Client: My target is a pyridoxamine 5'-phosphate oxidase family protein from Novosphingobium sp.: MKPEIRDAFWQALARSPIVMLRLAGAGERTEHALANPMTAQIDSNAAGCVWFFMSRDSALAAGGPAQADFSATGHDVFAVLEGELVEEVDPAVFDRFFTEEVAAWFVGDKASDEALLMRFDIANAEVWMKDLWVSGLLRCLTGQAQQKGDHDSGPIS

How does this 90-residue minibinder sit on it? MVTFKELYDKVEDLLSDFLEDKEKIEEAFEERMEEIKDEEEQEKLKEKFKKALAELRKVYKSQLVDYADILVVMNPDVKETVDDMKEILE

Predicted structure:
């Protein structure tokens, strides 16, 4: 993936880290039951993945192949991320992300017992630059050639 | 997990982005239609315009509708507002 597109994705995600996360194979009829808006936790030293806190009762807790859809506001980027959702078992990683803000999402005095941390290992990403994509639609309207560089795909690290 | 406010704000911002992009396409179409005199070329431009708007709606719907549906699950009182937002994407 071109470095400028990759960097734009990480900057946009860090600014507004809400994605729509779903397990692969959910099918269109079950999409609503499995798709959830999730807040991505990001470690700049681990650019191949993101993490999500969820309830241990979440359907997403089953893990496996997954997709995350991301749309940044303000005409920045949108992205489709494909990868594997697996339980993060390292308590040091859990503790690094488990802030008071995160703990407030979980009910009870022992919120850390209810919170599950899942790691999304990103195998492939397709990222569009929204302004260039819109310019491509305008060029299609006038019959001009499509420009290159409005999106790219590949590893995100 | 996200708060209702965080999700609602994102939905509003994405819808505003859609309306801005739609206006750009509409303005480009109107300007180009004023330049074209040949009726066959005008008709071709109308078809390209319809296709451009359809693609814009398709992509923004794929980003937006699931968020909007979840807002109603979180607070049923916003159903009418959310339905109005979805109609903008038609």
């Amino acid at each position: 993936m071109k470095p400028e597109i990759r960097d734009a994705f990480w900057q946009a995600l860090a600014r507004s880290p809400i994605v729509m996360l779903r397990l692969a194979g959910a099918g269109e009829r079950t999409e609503h039951a499995l798709a959830n808006p999730m807040t991505a936790q990001i470690d700049s030293n681990a650019a191949g993945c993101v993490w999500f806190f969820m309830s241990r009762d979440s359907a997403l807790a089953a893990g496996g192949p997954a997709q995350a859809d991301f749309s940044a506001t303000g005409h920045d980027v949108f992205a489709v991320l494909e990868g594997e959702l697996v339980e993060e078992v390292d308590p040091a990683v859990f503790d690094r992300f488990f802030t008071e803000e995160v703990a407030a999402w979980f009910v009870g005095d022992k919120a850390s017992d209810e919170a599950l941390l899942m790691r999304f290992d990103i195998a492939n990403a397709e990222v569009w630059m929204k302004d260039l994509w819109v310019s491509g639609l305008l060029r299609c309207l006038t019959g001009q050639a499509q420009q290159k560089g409005d999106h790219d795909s590949g590893p995100i690290s | 997990m996200v708060t209702f406010k965080e999700l609602y704000d994102k939905v509003e911002d994405l819808l505003s982005d859609f309306l801005e992009d739609k206006e750009k396409i509409e303005e480009a179409f109107e300007e180009r239609m004023e330049e074209i005199k040949d009726e066959e070329e005008q008709e071709k431009l109308k078809e390209k315009f319809k296709k451009a708007l359809a693609e814009l709606r398709k992509v923004y719907k794929s980003q937006l509708v699931d968020y909007a549906d979840i807002l109603v699950v979180m607070n049923p009182d916003v159903k009418e507002t959310v339905d109005d937002m979805k109609e903008i994407l038609e």

Consultant: Binder helix 1 runs past the target's T73–H75 loop toward V134 and L138. Helix 2 stretches from target L141 and W133 to the strands bearing F78, S71, M20 and P37. All structures and binding effects here come from computation, not measurement.

Client: Does binder mutation D13Y improve the fit?

Consultant: No, predicted binding is about unchanged. Tyrosine rests against target T73 just as aspartate does, so the starting design stays.

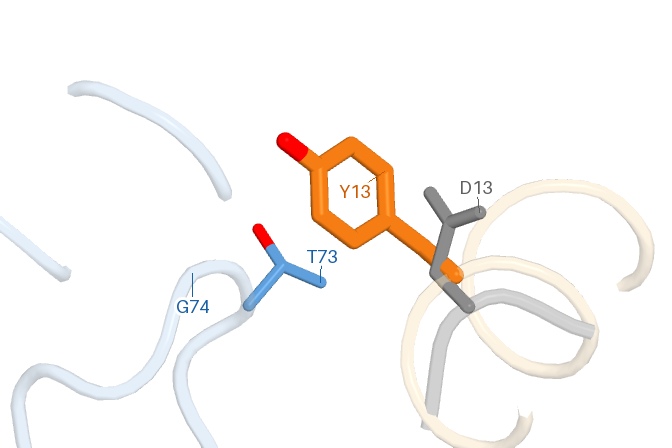
D13Y near target T73 and G74, with the old side chain gray, the new orange and target residues blue. Throughout, dashed lines are the polar contacts of just the one model drawn; the text goes by what most predictions agree on, which may be fewer bonds.

Client: Does the binder's D69S reduce binding?

Consultant: No, predicted binding holds. Neither side chain at this helix 2 position steadily touches the target. The mutation isn't kept.

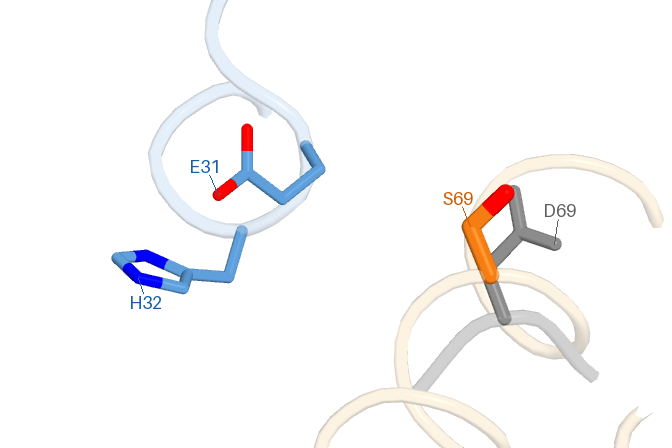
D69S with target E31 and H32.

Client: Does binding rise after E20Q/A52G/Y60M?

Consultant: No, it is predicted to fall. Glutamine preserves the hydrogen bond to target H75, but binder E55 and L56 lose target L137. Glycine may loosen helix 2, though no mutation is tested alone.

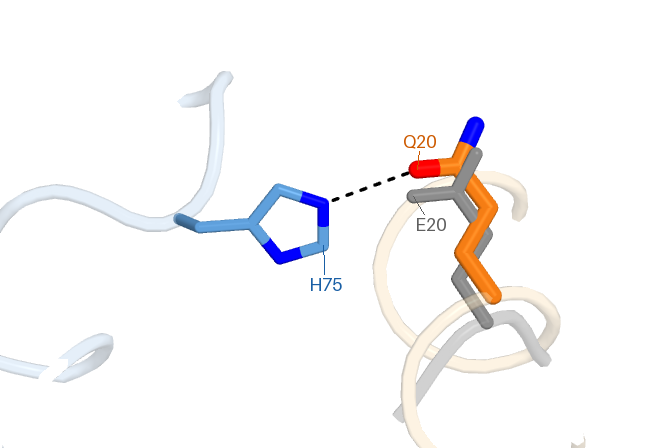
E20Q beside target H75.

Client: How does D17H stack up against the best design so far, still the original?

Consultant: Behind it, by prediction. Histidine touches target G74 and H75 but loses the original hydrogen bonds to both. Neighboring helix 1 contacts go too, suggesting the ring fits this loop poorly.

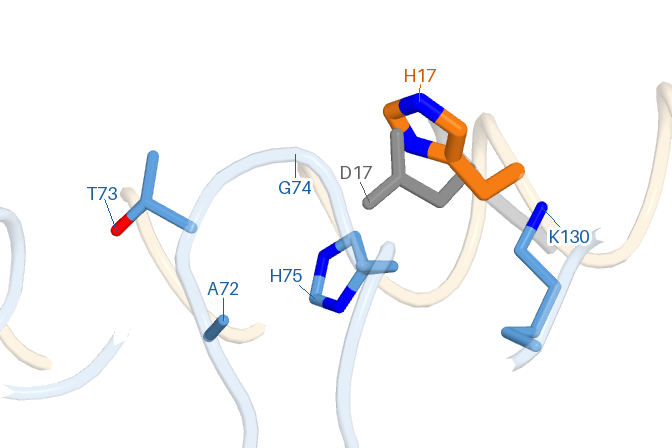
D17H beside target G74 and H75.

Client: Is binding diminished with V2H/L56M/V59I?

Consultant: No, it is computed to be about level. Histidine adds a hydrogen bond to target T39 and isoleucine reaches W128, but methionine gives up L137. Gains and losses may cancel; none is kept.

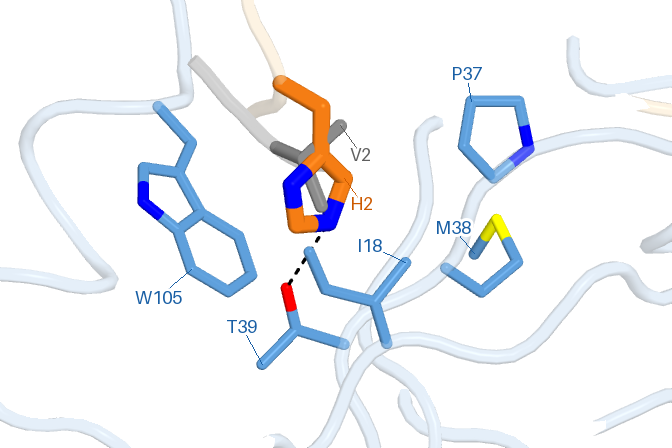
V2H near target I18, P37 and T39.

Client: Does I70F lose or gain affinity?

Consultant: It gains predicted affinity, becoming the best design so far. Isoleucine touches target M20 and P37, whereas phenylalanine covers L34, N36 and P37. The broader ring probably buries more of this largely nonpolar patch.

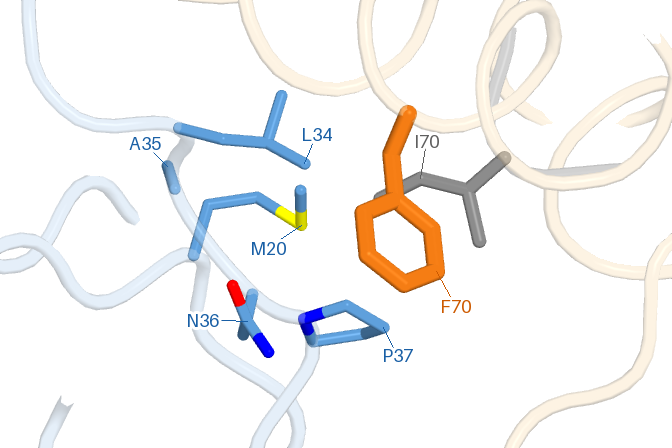
I70F among target M20, L34, N36 and P37.

Client: Does adding M1H/E34K/K48R improve complementarity?

Consultant: Yes, modelled binding improves, and all three carry forward. Lysine 48 merely touches target C140, while arginine hydrogen-bonds to the backbones of C140 and L141, whose carbonyls plausibly suit it. Histidine settles against target W105, and binder position 34 has no steady contact. The credit can't be divided.

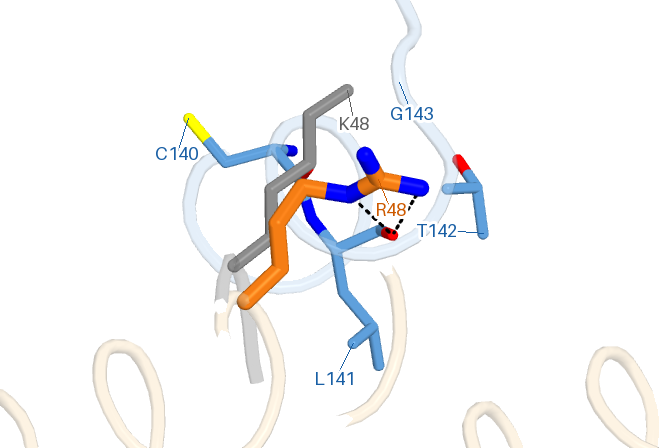
K48R beside target C140 and L141.

Client: Does L7P/D13Y/D17V reduce binding from there?

Consultant: Yes, the prediction is weaker. Proline loses leucine's contact with target P37 and may distort helix 1. Valine drops the hydrogen bond to target H75, while tyrosine gains one to T73's backbone. D13Y alone is neutral in the original, which casts suspicion on the other two.

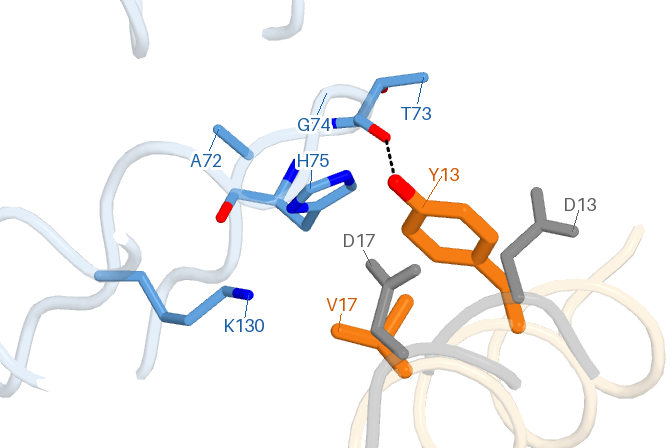
D13Y and D17V near target T73 and H75.

Client: Does binding rise after E55W?

Consultant: No, it falls sharply in the model. Tryptophan keeps target L137 and adds W133, but binder R48 loses target L141 and binder L56 loses L137. Its bulk may push helix 2 out of place.

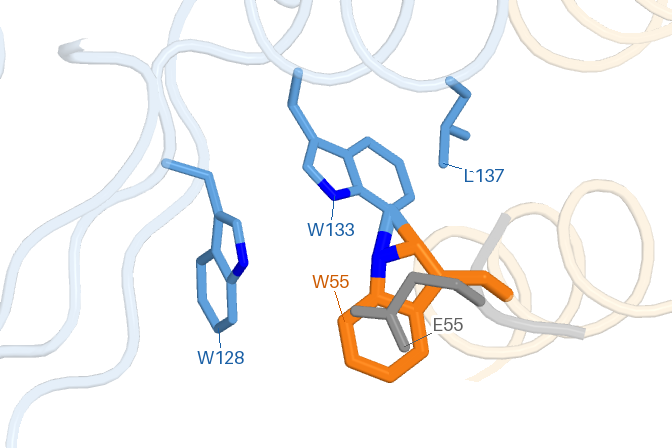
E55W near target W133 and L137.

Client: How does K10Y/L14H/V59M compare with the best design so far?

Consultant: It is predicted to trail. Tyrosine adds target I18 and methionine keeps valine's partners. Histidine trades leucine's contacts with target H75 and F78 for hydrogen bonds to S71, and binder D21 loses its salt bridge to target K130. Those losses may outweigh the gains.

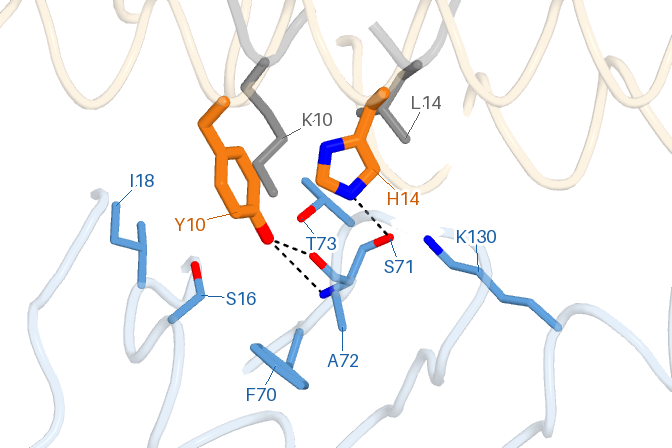
L14H and K10Y near target I18, S71 and T73.

Client: Is binding diminished with D17A?

Consultant: No, it is expected to hold, and aspartate stays. Alanine still touches target H75 without hydrogen-bonding. That bond seems dispensable, so the trouble with histidine here may be size.

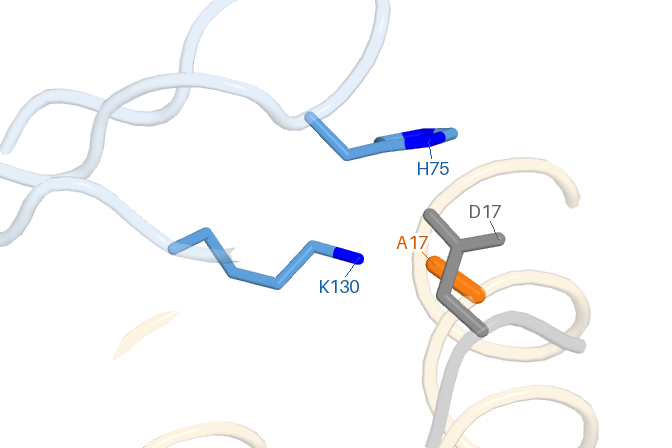
D17A near target H75 and K130.

Client: Does K10M lose or gain affinity?

Consultant: Neither, by prediction, so lysine stays. Methionine loses the hydrogen bond to target S71's backbone and finds no steady partner, suggesting that bond contributes little.

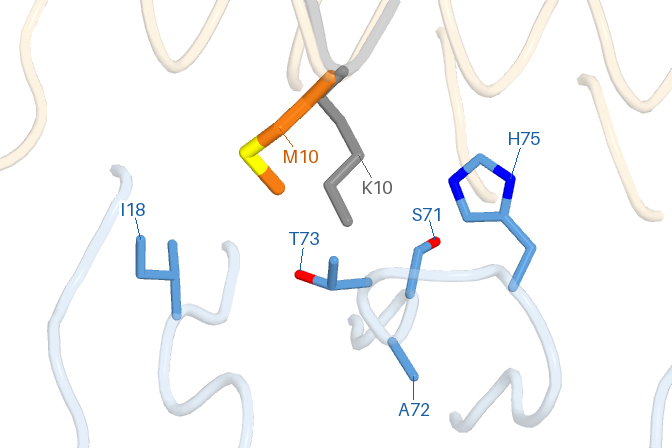
K10M near target I18 and S71.

Client: Does E55F improve the fit?

Consultant: No, predicted binding worsens greatly. Like tryptophan, phenylalanine adds target W133 while contacts vanish elsewhere: binder L14 loses target H75 and F78, and binder I25 loses L138. A ring here apparently upsets how the binder sits.

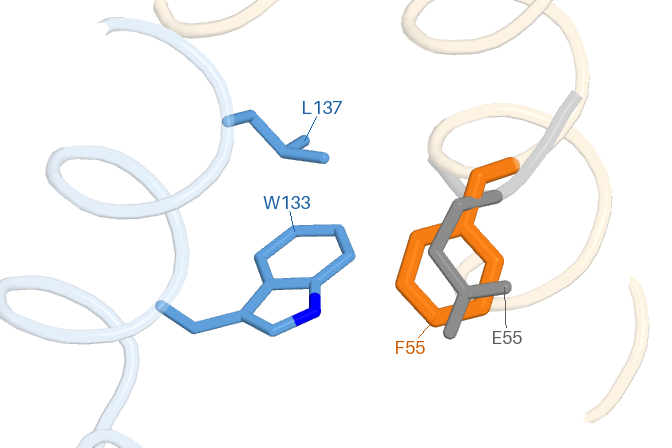
E55F beside target W133 and L137.

Client: Does L45Y/L56F/Y60D reduce binding?

Consultant: Yes, drastically in the prediction, and the binder can't be placed reliably. The original residues meet target L141, W133, L137 and F78. Larger rings and a new charge might disrupt that nonpolar surface, but the new contacts are unknown.

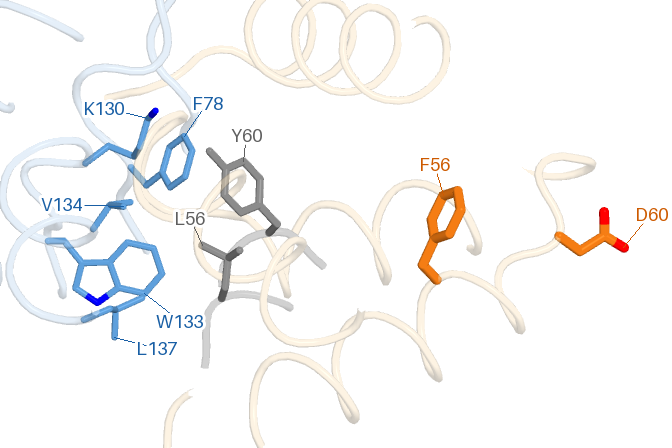
L56F and Y60D, overlaid on the earlier design's pose, near target F78, W133 and L137.

Client: Does binding rise after Y67K?

Consultant: Yes, it is predicted to rise, and the mutation is kept. Lysine retains tyrosine's contact with target M20, adding a salt bridge to target D69 and a hydrogen bond to S71. Its charge may also ease repulsion between binder D66 and target D69.

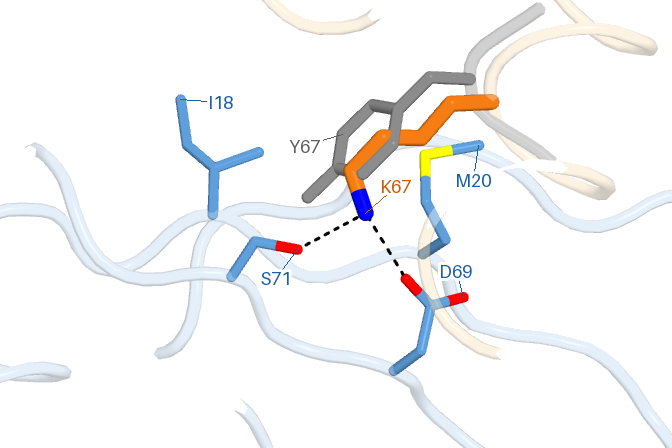
Y67K among target M20, D69 and S71.

Client: Which design is best overall?

Consultant: M1H/E34K/K48R/Y67K/I70F, with a confidently modelled interface and far better predicted binding than the start: HVTFKELYDKVEDLLSDFLEDKEKIEEAFEERMKEIKDEEEQEKLKERFKKALAELRKVYKSQLVDKADFLVVMNPDVKETVDDMKEILE

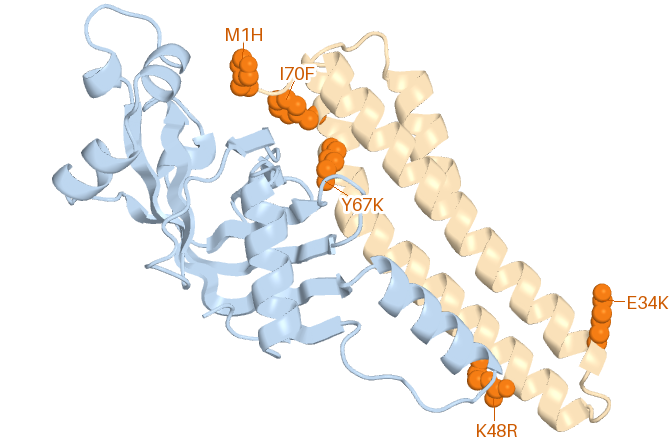
The final complex, target pale blue and binder pale orange, with mutated side chains as orange spheres.

Client: What does this target want from a binder?

Consultant: The predictions most clearly favor an aromatic ring at binder position 70, over target L34 and P37, and a long, positive side chain at 67, beside target D69. Arginine at 48 looks useful, though it is only tested alongside other mutations.

Binder L14, I25, L45, L56, V59 and Y60 supply hydrophobic contact across target F78, W133, L138 and L141. Binder D21 pairs with target K130, binder D66 with R22, and binder Q63 hydrogen-bonds to S71. Positions 10, 13 and 69 each tolerate the single mutation tried.

The predictions disfavor aromatics at 55 and histidine at 17, and less certainly proline in helix 1 or remodelling 45, 56 and 60 together. An added contact seems to help little when it unseats others.